# Substitutions in an antibody Fv against a Hymenobacter alpha-amylase SusG-like C-terminal domain-containing protein

Target sequence: MHKLLLAEKRAYKQLLGARVGSAALRVGTPTAYSTANVCAFTKTAGSEQAFVVANVRNSTQAYPLPATLANTTWTYALTGGSFTLGTTLALPAYGYLVLKK

Starting Fv, numbered sequentially along each chain: VH: EVQLVESGGGLVQPGGSLKLSCAASGFTISNRWIHWVRQASGKGLEWVGRIKPKSDGSATAYAASMRGRLTISRDDSKNTAFLQMNSLKSDDTAMYYCVIPLNPSFLQWGQGTLVTVSS VL: DIVMTQSPLSLSVTPGEPASISCRSSQSLVIGGGFNALEWYLQKPGQSPQPLIYLASNRFSGVPDRFSGSGSGTDFTLKIIRVEAEDAGTYYCMQNVQTPRTFGQGTRLEIK

Folding the sequences together gives this model.
């Protein structure tokens, strides 16, 4: 309970910080891709897109990516580095990413 | 077979210009980030810059020491990326590589093209 | 820029023995909860660099399982459990947290 709340709080803080630099996070149209164990969604505003994915469990989750997201490359929302998605994403306990284009 | 081939290197005088090419075969570059990395003889690796896909506005970024002297571009119809280098200095002498991430577990490097800047 | 520091800078190993290479970053390489943007490369003499490890601990396709990566935050290690002659070359770590990407200075591995 306490660890889940902390992980949710950290993901939420990163999302809020990233919204300043992303119109998609601020005003984009959401699309949900969540499962029982993984909170996942995109937000799209024109050519801008963001992808948020978070494991809400205290165990590793193998998240199968939707076909439209598989094998795509993104920028970390708060830095300039890149992250290339495969067909699945291994998320450690309470693991998360905030990505943008 | 997946392959990247750089070309356009050679000997130039300080202050000169060169345009390097990176031709891809066995895959298309249209949705790919394309990086340039260089290595002076006997030295380590140095990231030079990159260009994003056209779908991401072909946005570029460069190492601070290279800003203003380099232009990275792409021609997706020719499956080729380019590195235009201007105002070359002797410390730009290096092997230049293009590097393209294909998926999380596969990163394609070219064989390199040598640029020598000497009087 | 994030500074990447490798140690040792040179290493000489008998075939069949283990090798260990350290990489330290001037800033955290954490890119989200539970992810570290650290890569390892091998450059054999006369060749372009070849990828070994991504996200600190995942092997690139085709990399033998004698190579393993570990670490988090600012301290990372590449291990080779039984060195082979073909492992000779210079090993580089690289961060992909932010632009510009930066490499360590390299560790030369020689086979006795």
């Amino acid at each position: 309970m306490h660890k889940l709340l902390l992980a949710e709080k950290r993901a939420y803080k990163q999302l809020l910080g990233a919204r300043v630099g992303s119109a998609a996070l601020r005003v984009g149209t959401p699309t949900a891709y969540s499962t029982a164990n993984v909170c996942a969604f995109t937000k799209t505003a024109g050519s801008e897109q963001a992808f948020v994915v978070a494991n809400v469990r205290n165990s590793t989750q193998a998240y199968p990516l939707p076909a439209t997201l598989a094998n795509t490359t993104w920028t970390y929302a708060l830095t300039g580095g890149s992250f290339t998605l495969g067909t699945t994403l291994a998320l450690p306990a309470y693991g998360y990413l905030v990505l943008k284009k | 077979e997946v392959q990247l081939v750089e070309s356009g290197g050679g000997l130039v005088q300080p202050g000169g210009s060169l345009k390097l090419s990176c031709a891809a075969s066995g895959f298309t570059i249209s949705n790919r980030w394309i990086h340039w990395v260089r290595q002076a003889s006997g030295k380590g690796l140095e990231w030079v810059g990159r260009i994003k896909p056209k779908s991401d506005g072909s946005a570029t970024a460069y190492a601070a020491s290279m800003r203003g002297r380099l232009t990275i571009s792409r021609d997706d119809s020719k499956n080729t990326a380019f590195l235009q280098m201007n105002s070359l200095k002797s410390d730009d002498t290096a092997m230049y590589y293009c590097v393209i991430p294909l998926n999380p577990s596969f990163l394609q490097w070219g064989q390199g093209t040598l640029v020598t800047v000497s009087s | 820029d994030i500074v990447m520091t490798q140690s040792p800078l040179s290493l000489s190993v008998t075939p069949g023995e283990p090798a260990s290479i350290s990489c330290r970053s001037s800033q955290s390489l954490v890119i989200g909860g539970g992810f570290n943007a650290l890569e390892w490369y091998l450059q054999k003499p006369g060749q372009s660099p070849q990828p070994l490890i991504y996200l600190a601990s995942n092997r690139f396709s085709g990399v033998p399982d004698r190579f393993s990566g570990s670490g988090s935050g600012t301290d990372f290690t590449l291990k080779i459990i039984r060195v082979e002659a073909e492992d000779a070359g210079t090993y580089y770590c690289m961060q992909n947290v932010q632009t510009p990407r930066t490499f360590g200075q390299g560790t030369r591995l020689e086979i006795k």

All structures and binding outcomes here are computed predictions, and none comes from an assay.

## Light V97A

Predicted affinity following light V97A decreases sharply relative to the starting design. In CDR-L3, the valine packs against target T79, while its backbone hydrogen-bonds to T79 and the backbone of G81. The variant has no reliable pose. Alanine can make the same backbone bonds, so the branched side chain probably helps hold them in register.

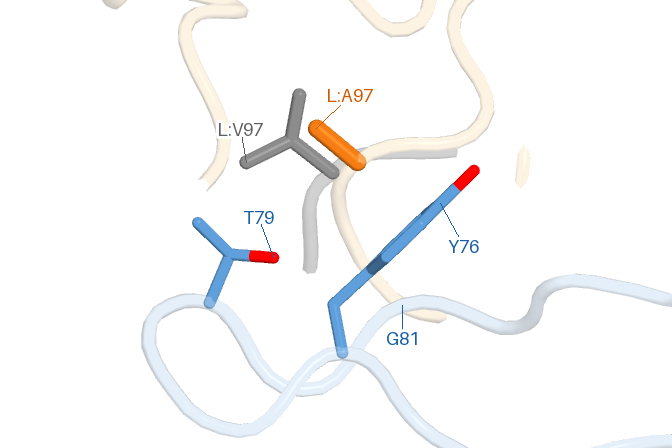
Light V97A with target Y76, T79 and G81; in the close-ups, the old side chain is gray, the new one orange and the target's residues blue. Here and below, any dashes link polar atoms that lie close in one sampled model; the description keeps to bonds found in a majority of the models.

## Light T99V

When light T99V is introduced into the starting design, predicted binding improves. Both residues only graze target G80 from CDR-L3, so the contacts do not explain the gain. Exchanging a hydroxyl for a methyl preserves the shape and may suit the loop's own packing. This variant becomes the best design so far.

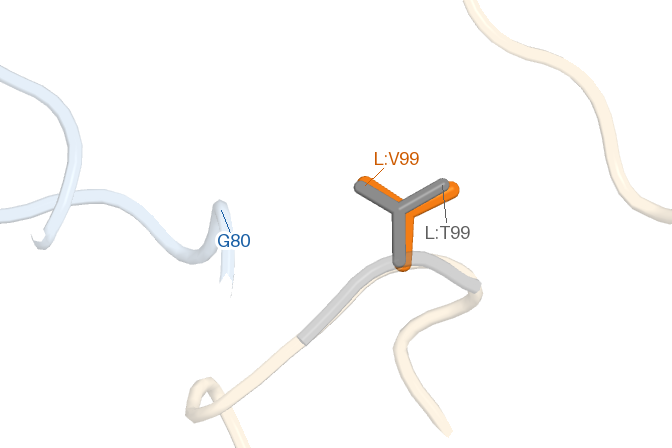
Light T99V with target G80.

## Light G32D

The light G32D variant is predicted to perform far worse than the best design so far. The CDR-L1 glycine lies just within reach of target Y96, and with aspartate no dependable complex emerges. A side chain here may crowd the site or restrict the loop's backbone.

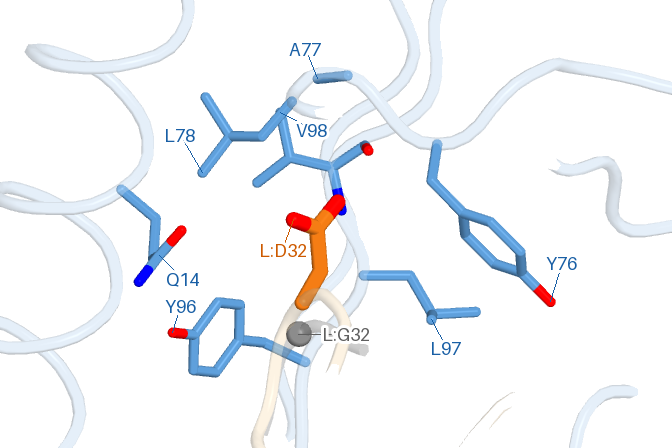
Light G32D with target Q14, Y76, A77, L78, Y96, L97 and V98.

## Light N96G

The light N96G variant is expected to lose much of its affinity. The CDR-L3 asparagine hydrogen-bonds to both the backbone and side chain of target S82, whereas glycine bonds only backbone to backbone. The pose shifts: heavy N103 engages target N71, and light F35 gains target G95 but loses F83, while heavy W33 leaves target T75. The amide appears to help position the whole Fv.

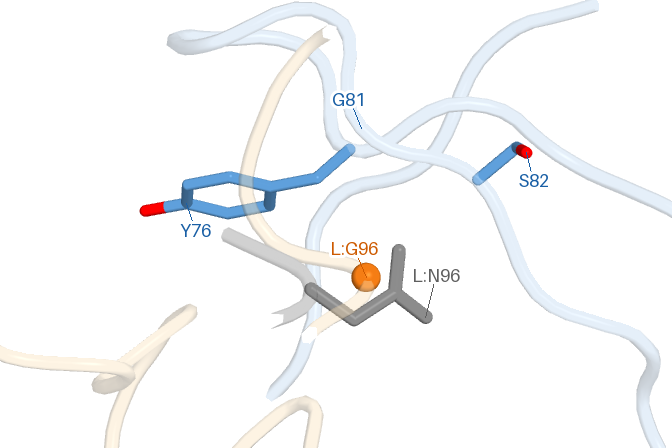
Light N96G with target Y76, G81 and S82.

## Light G32R

Computed affinity following light G32R falls far below that of the best design so far. Arginine packs against target Q14, L78 and Y96, and heavy D56 meets target K101, but light A37 loses target Y76. Since both charges fare badly at this position, the loop probably depends on glycine's small size or conformational freedom.

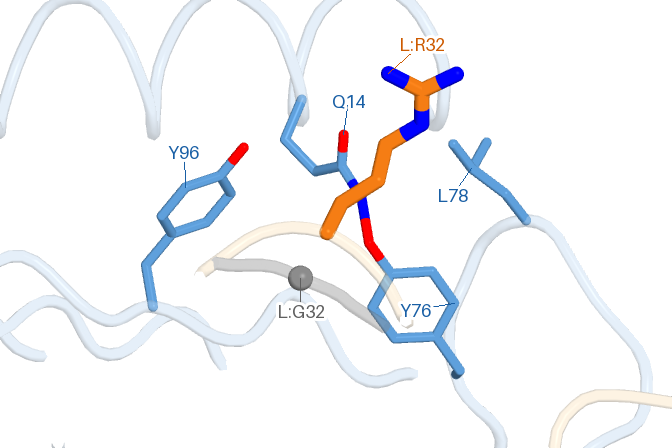
Light G32R with target Q14, Y76, L78 and Y96.

## Light I31A

With light I31A introduced into the best design so far, modelled binding improves. The CDR-L1 isoleucine rests against target Y76, F83 and L97. Alanine retains only Y76 of these, but its backbone forms a hydrogen bond to target Q14. The smaller residue may let the loop settle more favorably. I31A is carried forward alongside T99V.

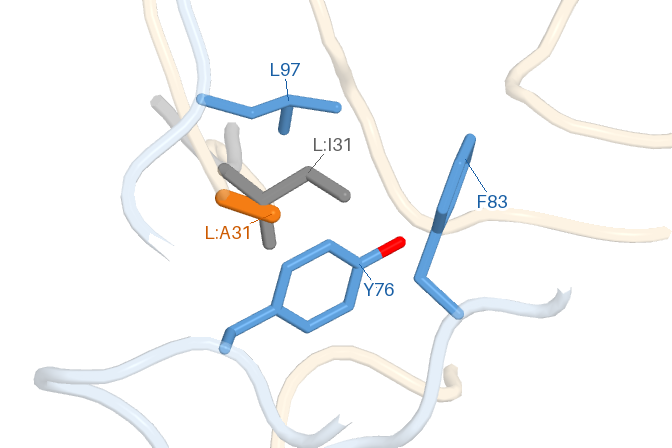
Light I31A with target Y76, F83 and L97.

## Heavy P104Q

Against the target, the heavy P104Q variant performs much worse in prediction than the best design so far. The CDR-H3 proline lies against target T84, L85 and G86. Glutamine merely brushes T73 and T84, and light F35 loses target L89. The rigid, nonpolar ring likely both shapes the loop and fits this surface.

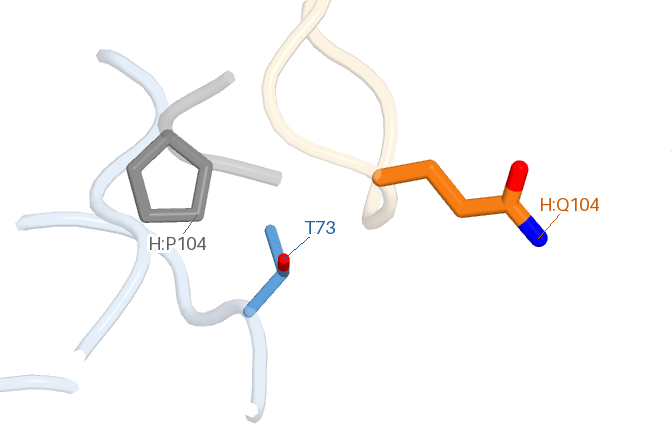
Heavy P104Q with target T73, the old binder laid onto the new pose.

## Heavy N103R

The heavy N103R variant is predicted to lose affinity by a wide margin. This CDR-H3 asparagine makes only marginal contact with target N71, T84 and L85, yet arginine leaves the Fv without a credible placement. The long, charged side chain may not fit, or may disturb the neighboring proline.

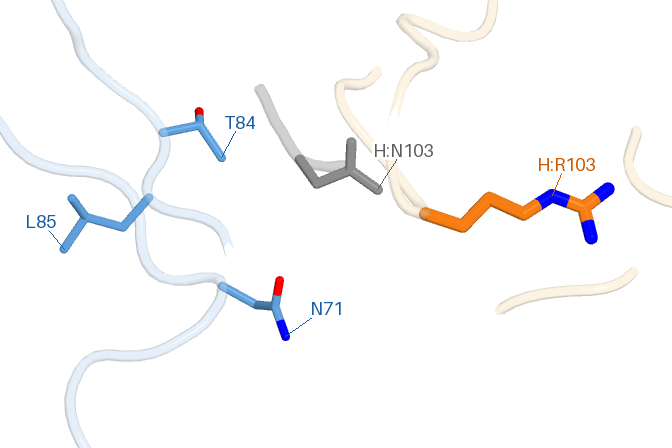
Heavy N103R with target N71, T84 and L85, the variant laid onto the earlier design's pose.

## Light G33W

Predicted affinity following light G33W drops steeply from that of the best design so far. Tryptophan keeps the glycine's backbone hydrogen bond with target Y96, bonds to the backbone of A93 and packs against R10, Y94, G95 and Y96. Heavy D56 also reaches target K101. These added contacts do not account for the loss, which may reflect strain in the glycine-rich CDR-L1.

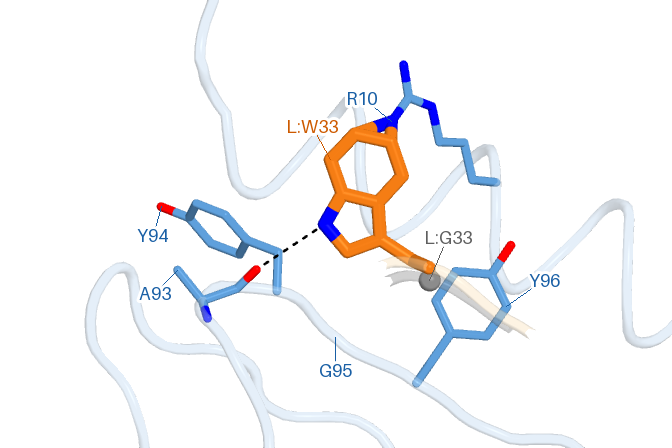
Light G33W with target R10, A93, Y94, G95 and Y96.

## Light L55N

When light L55N enters the best design so far, predicted binding declines markedly. The CDR-L2 leucine packs against target F83, while asparagine only skims F83 and Y76. A new contact between heavy D56 and target K101 does not compensate. A polar amide is probably a poor partner for this aromatic patch.

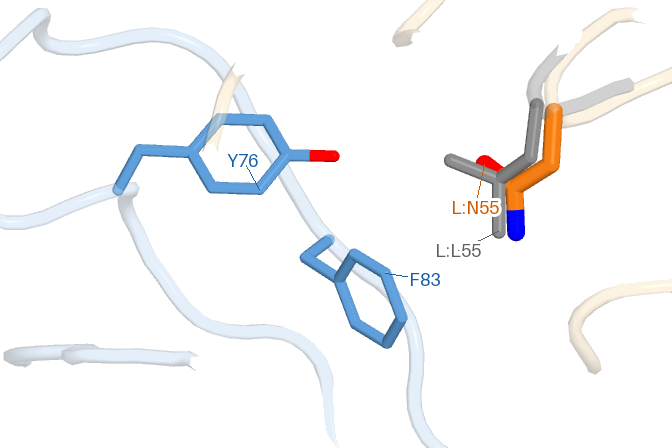
Light L55N with target Y76 and F83.

## Light L55F

The light L55F variant is modelled as performing far worse than the best design so far. Phenylalanine keeps the position nonpolar, but leucine's contact with target F83 gives way to an uncertain pose. Taken with L55N, this suggests that the site needs leucine's size and shape as well as its hydrophobicity.

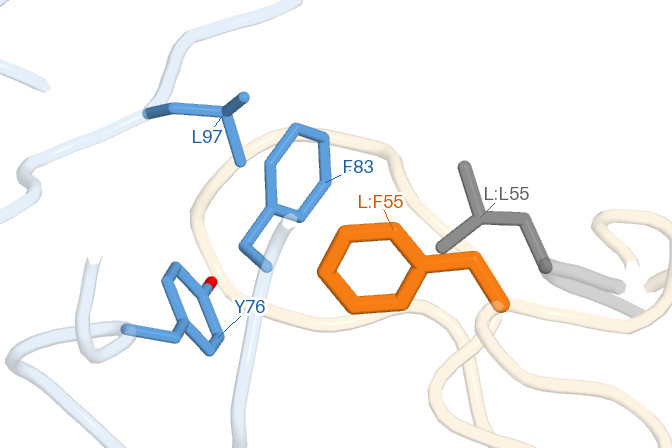
Light L55F with target Y76, F83 and L97.

## Heavy D56R

The heavy D56R variant is expected to keep roughly the affinity of the best design so far. The CDR-H2 aspartate scarcely reaches target K101. Arginine packs against K101 and hydrogen-bonds to the backbones of S47 and K101, while heavy P104 loses target T84. Gain and loss may cancel, and the substitution is not retained.

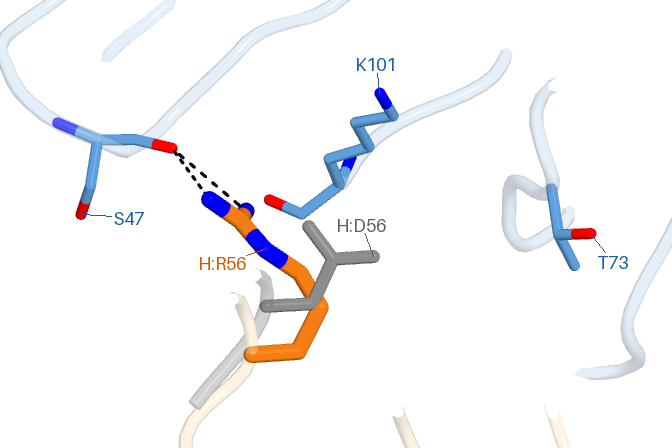
Heavy D56R with target S47, T73 and K101.

## Heavy W33M

Predicted affinity following heavy W33M stays near that of the best design so far. The CDR-H1 tryptophan covers target T73 and S82; methionine keeps only T73, and light N96 loses its bond to the S82 side chain. In apparent compensation, the heavy N31 backbone bonds to target T73, heavy P53 packs against T73, and heavy D56 meets target K101. Tryptophan stays.

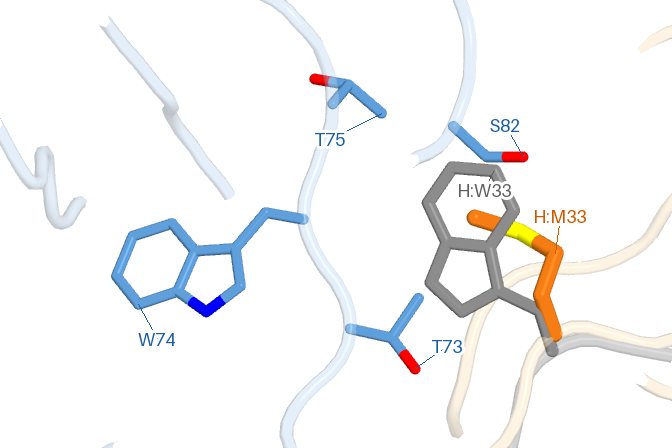
Heavy W33M with target T73, W74, T75 and S82.

## Light Q98R

When light Q98R is introduced into the best design so far, computed binding declines severely. Glutamine sits lightly against target T79, G80 and G81, and the arginine variant finds no convincing pose. Those slight contacts explain little, though added length and charge could unsettle light N96 and V97 next door in CDR-L3.

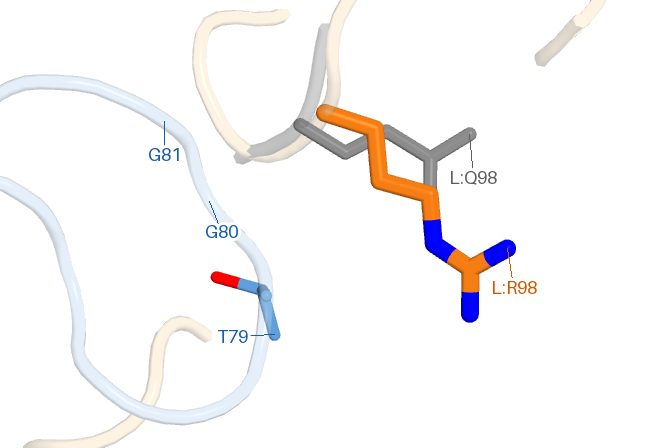
Light Q98R with target T79, G80 and G81, the variant laid onto the earlier design's pose.

## Light N96Y

Against the target, the light N96Y variant is predicted to fare far worse than the best design so far. Tyrosine replaces the amide that bonds to target S82, and no trustworthy complex results. As glycine also does poorly, the position seems to need a compact hydrogen-bonding side chain.

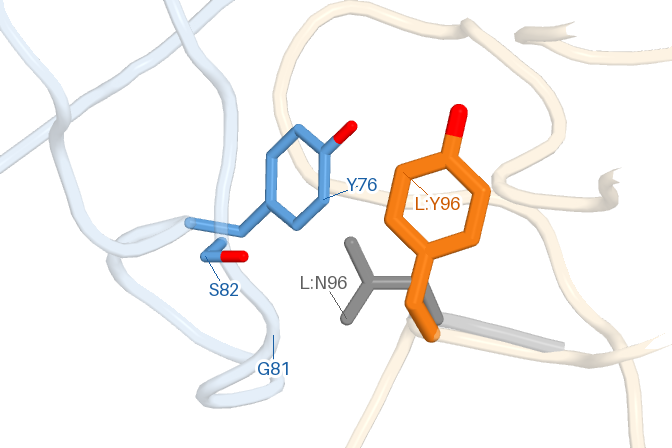
Light N96Y with target Y76, G81 and S82, the variant laid onto the earlier design's pose.

## Light V30Q

The light V30Q variant is expected to keep about the same affinity as the best design so far. The CDR-L1 valine has only a glancing contact with target T79, and glutamine makes no consistent contact, so this side chain probably contributes little. The substitution is not carried forward.

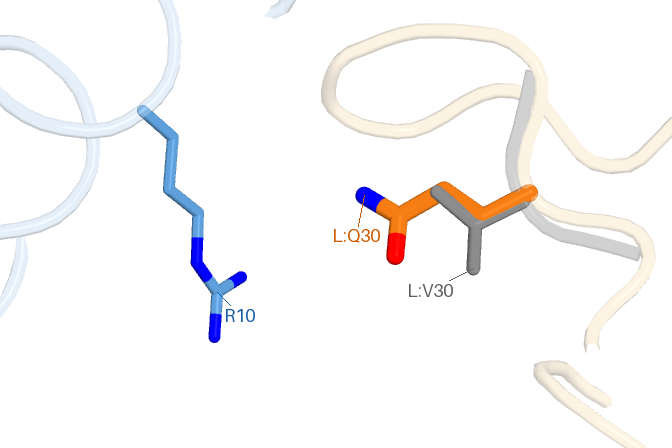
Light V30Q with target R10.

## The final design

The best design overall combines light T99V and I31A. It is predicted to bind far better than the starting Fv, with a confidently modelled interface.

Final sequence: VH: EVQLVESGGGLVQPGGSLKLSCAASGFTISNRWIHWVRQASGKGLEWVGRIKPKSDGSATAYAASMRGRLTISRDDSKNTAFLQMNSLKSDDTAMYYCVIPLNPSFLQWGQGTLVTVSS VL: DIVMTQSPLSLSVTPGEPASISCRSSQSLVAGGGFNALEWYLQKPGQSPQPLIYLASNRFSGVPDRFSGSGSGTDFTLKIIRVEAEDAGTYYCMQNVQVPRTFGQGTRLEIK

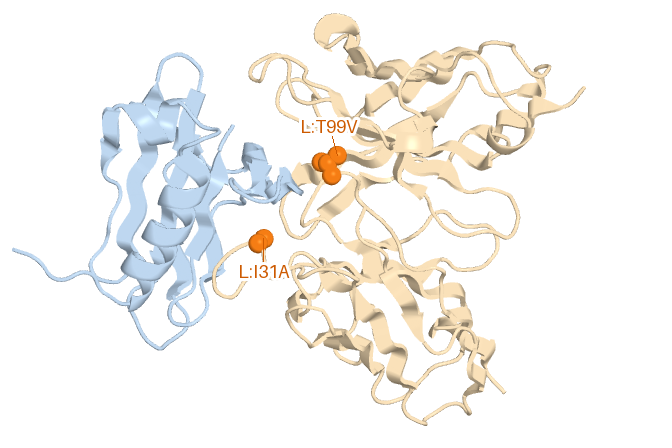
The whole final complex, with the target in pale blue, the binder in pale orange and the side chains that differ from the start as orange spheres.

## What the target wants from a binder

The predictions favor a CDR-L3 closely matched to target T79 through S82, with a compact amide at light 96, a branched nonpolar residue at light 97 and valine over threonine at light 99. Light R101 also bonds to target S82, though it is never varied.

On the target's hydrophobic face, they favor leucine at light 55 against F83, and a small residue at light 31 beside Y76, followed by glycines at 32 and 33. Light F35 spans target F83, L89, L91, P92, Y96 and L97, and light A37 rests on Y76; both are untested. In the heavy chain, proline at 104 suits target T84 through G86, while heavy 33 and 56, like light 30, tolerate the alternative tried.

The predictions disfavor trimming light 96 or 97, replacing light L55 or heavy P104 with a polar amide, and adding bulk or charge at light 32, 33, 55, 96 or 98 or at heavy 103. On this target, preserving the fit of the loops appears to matter more than adding contacts.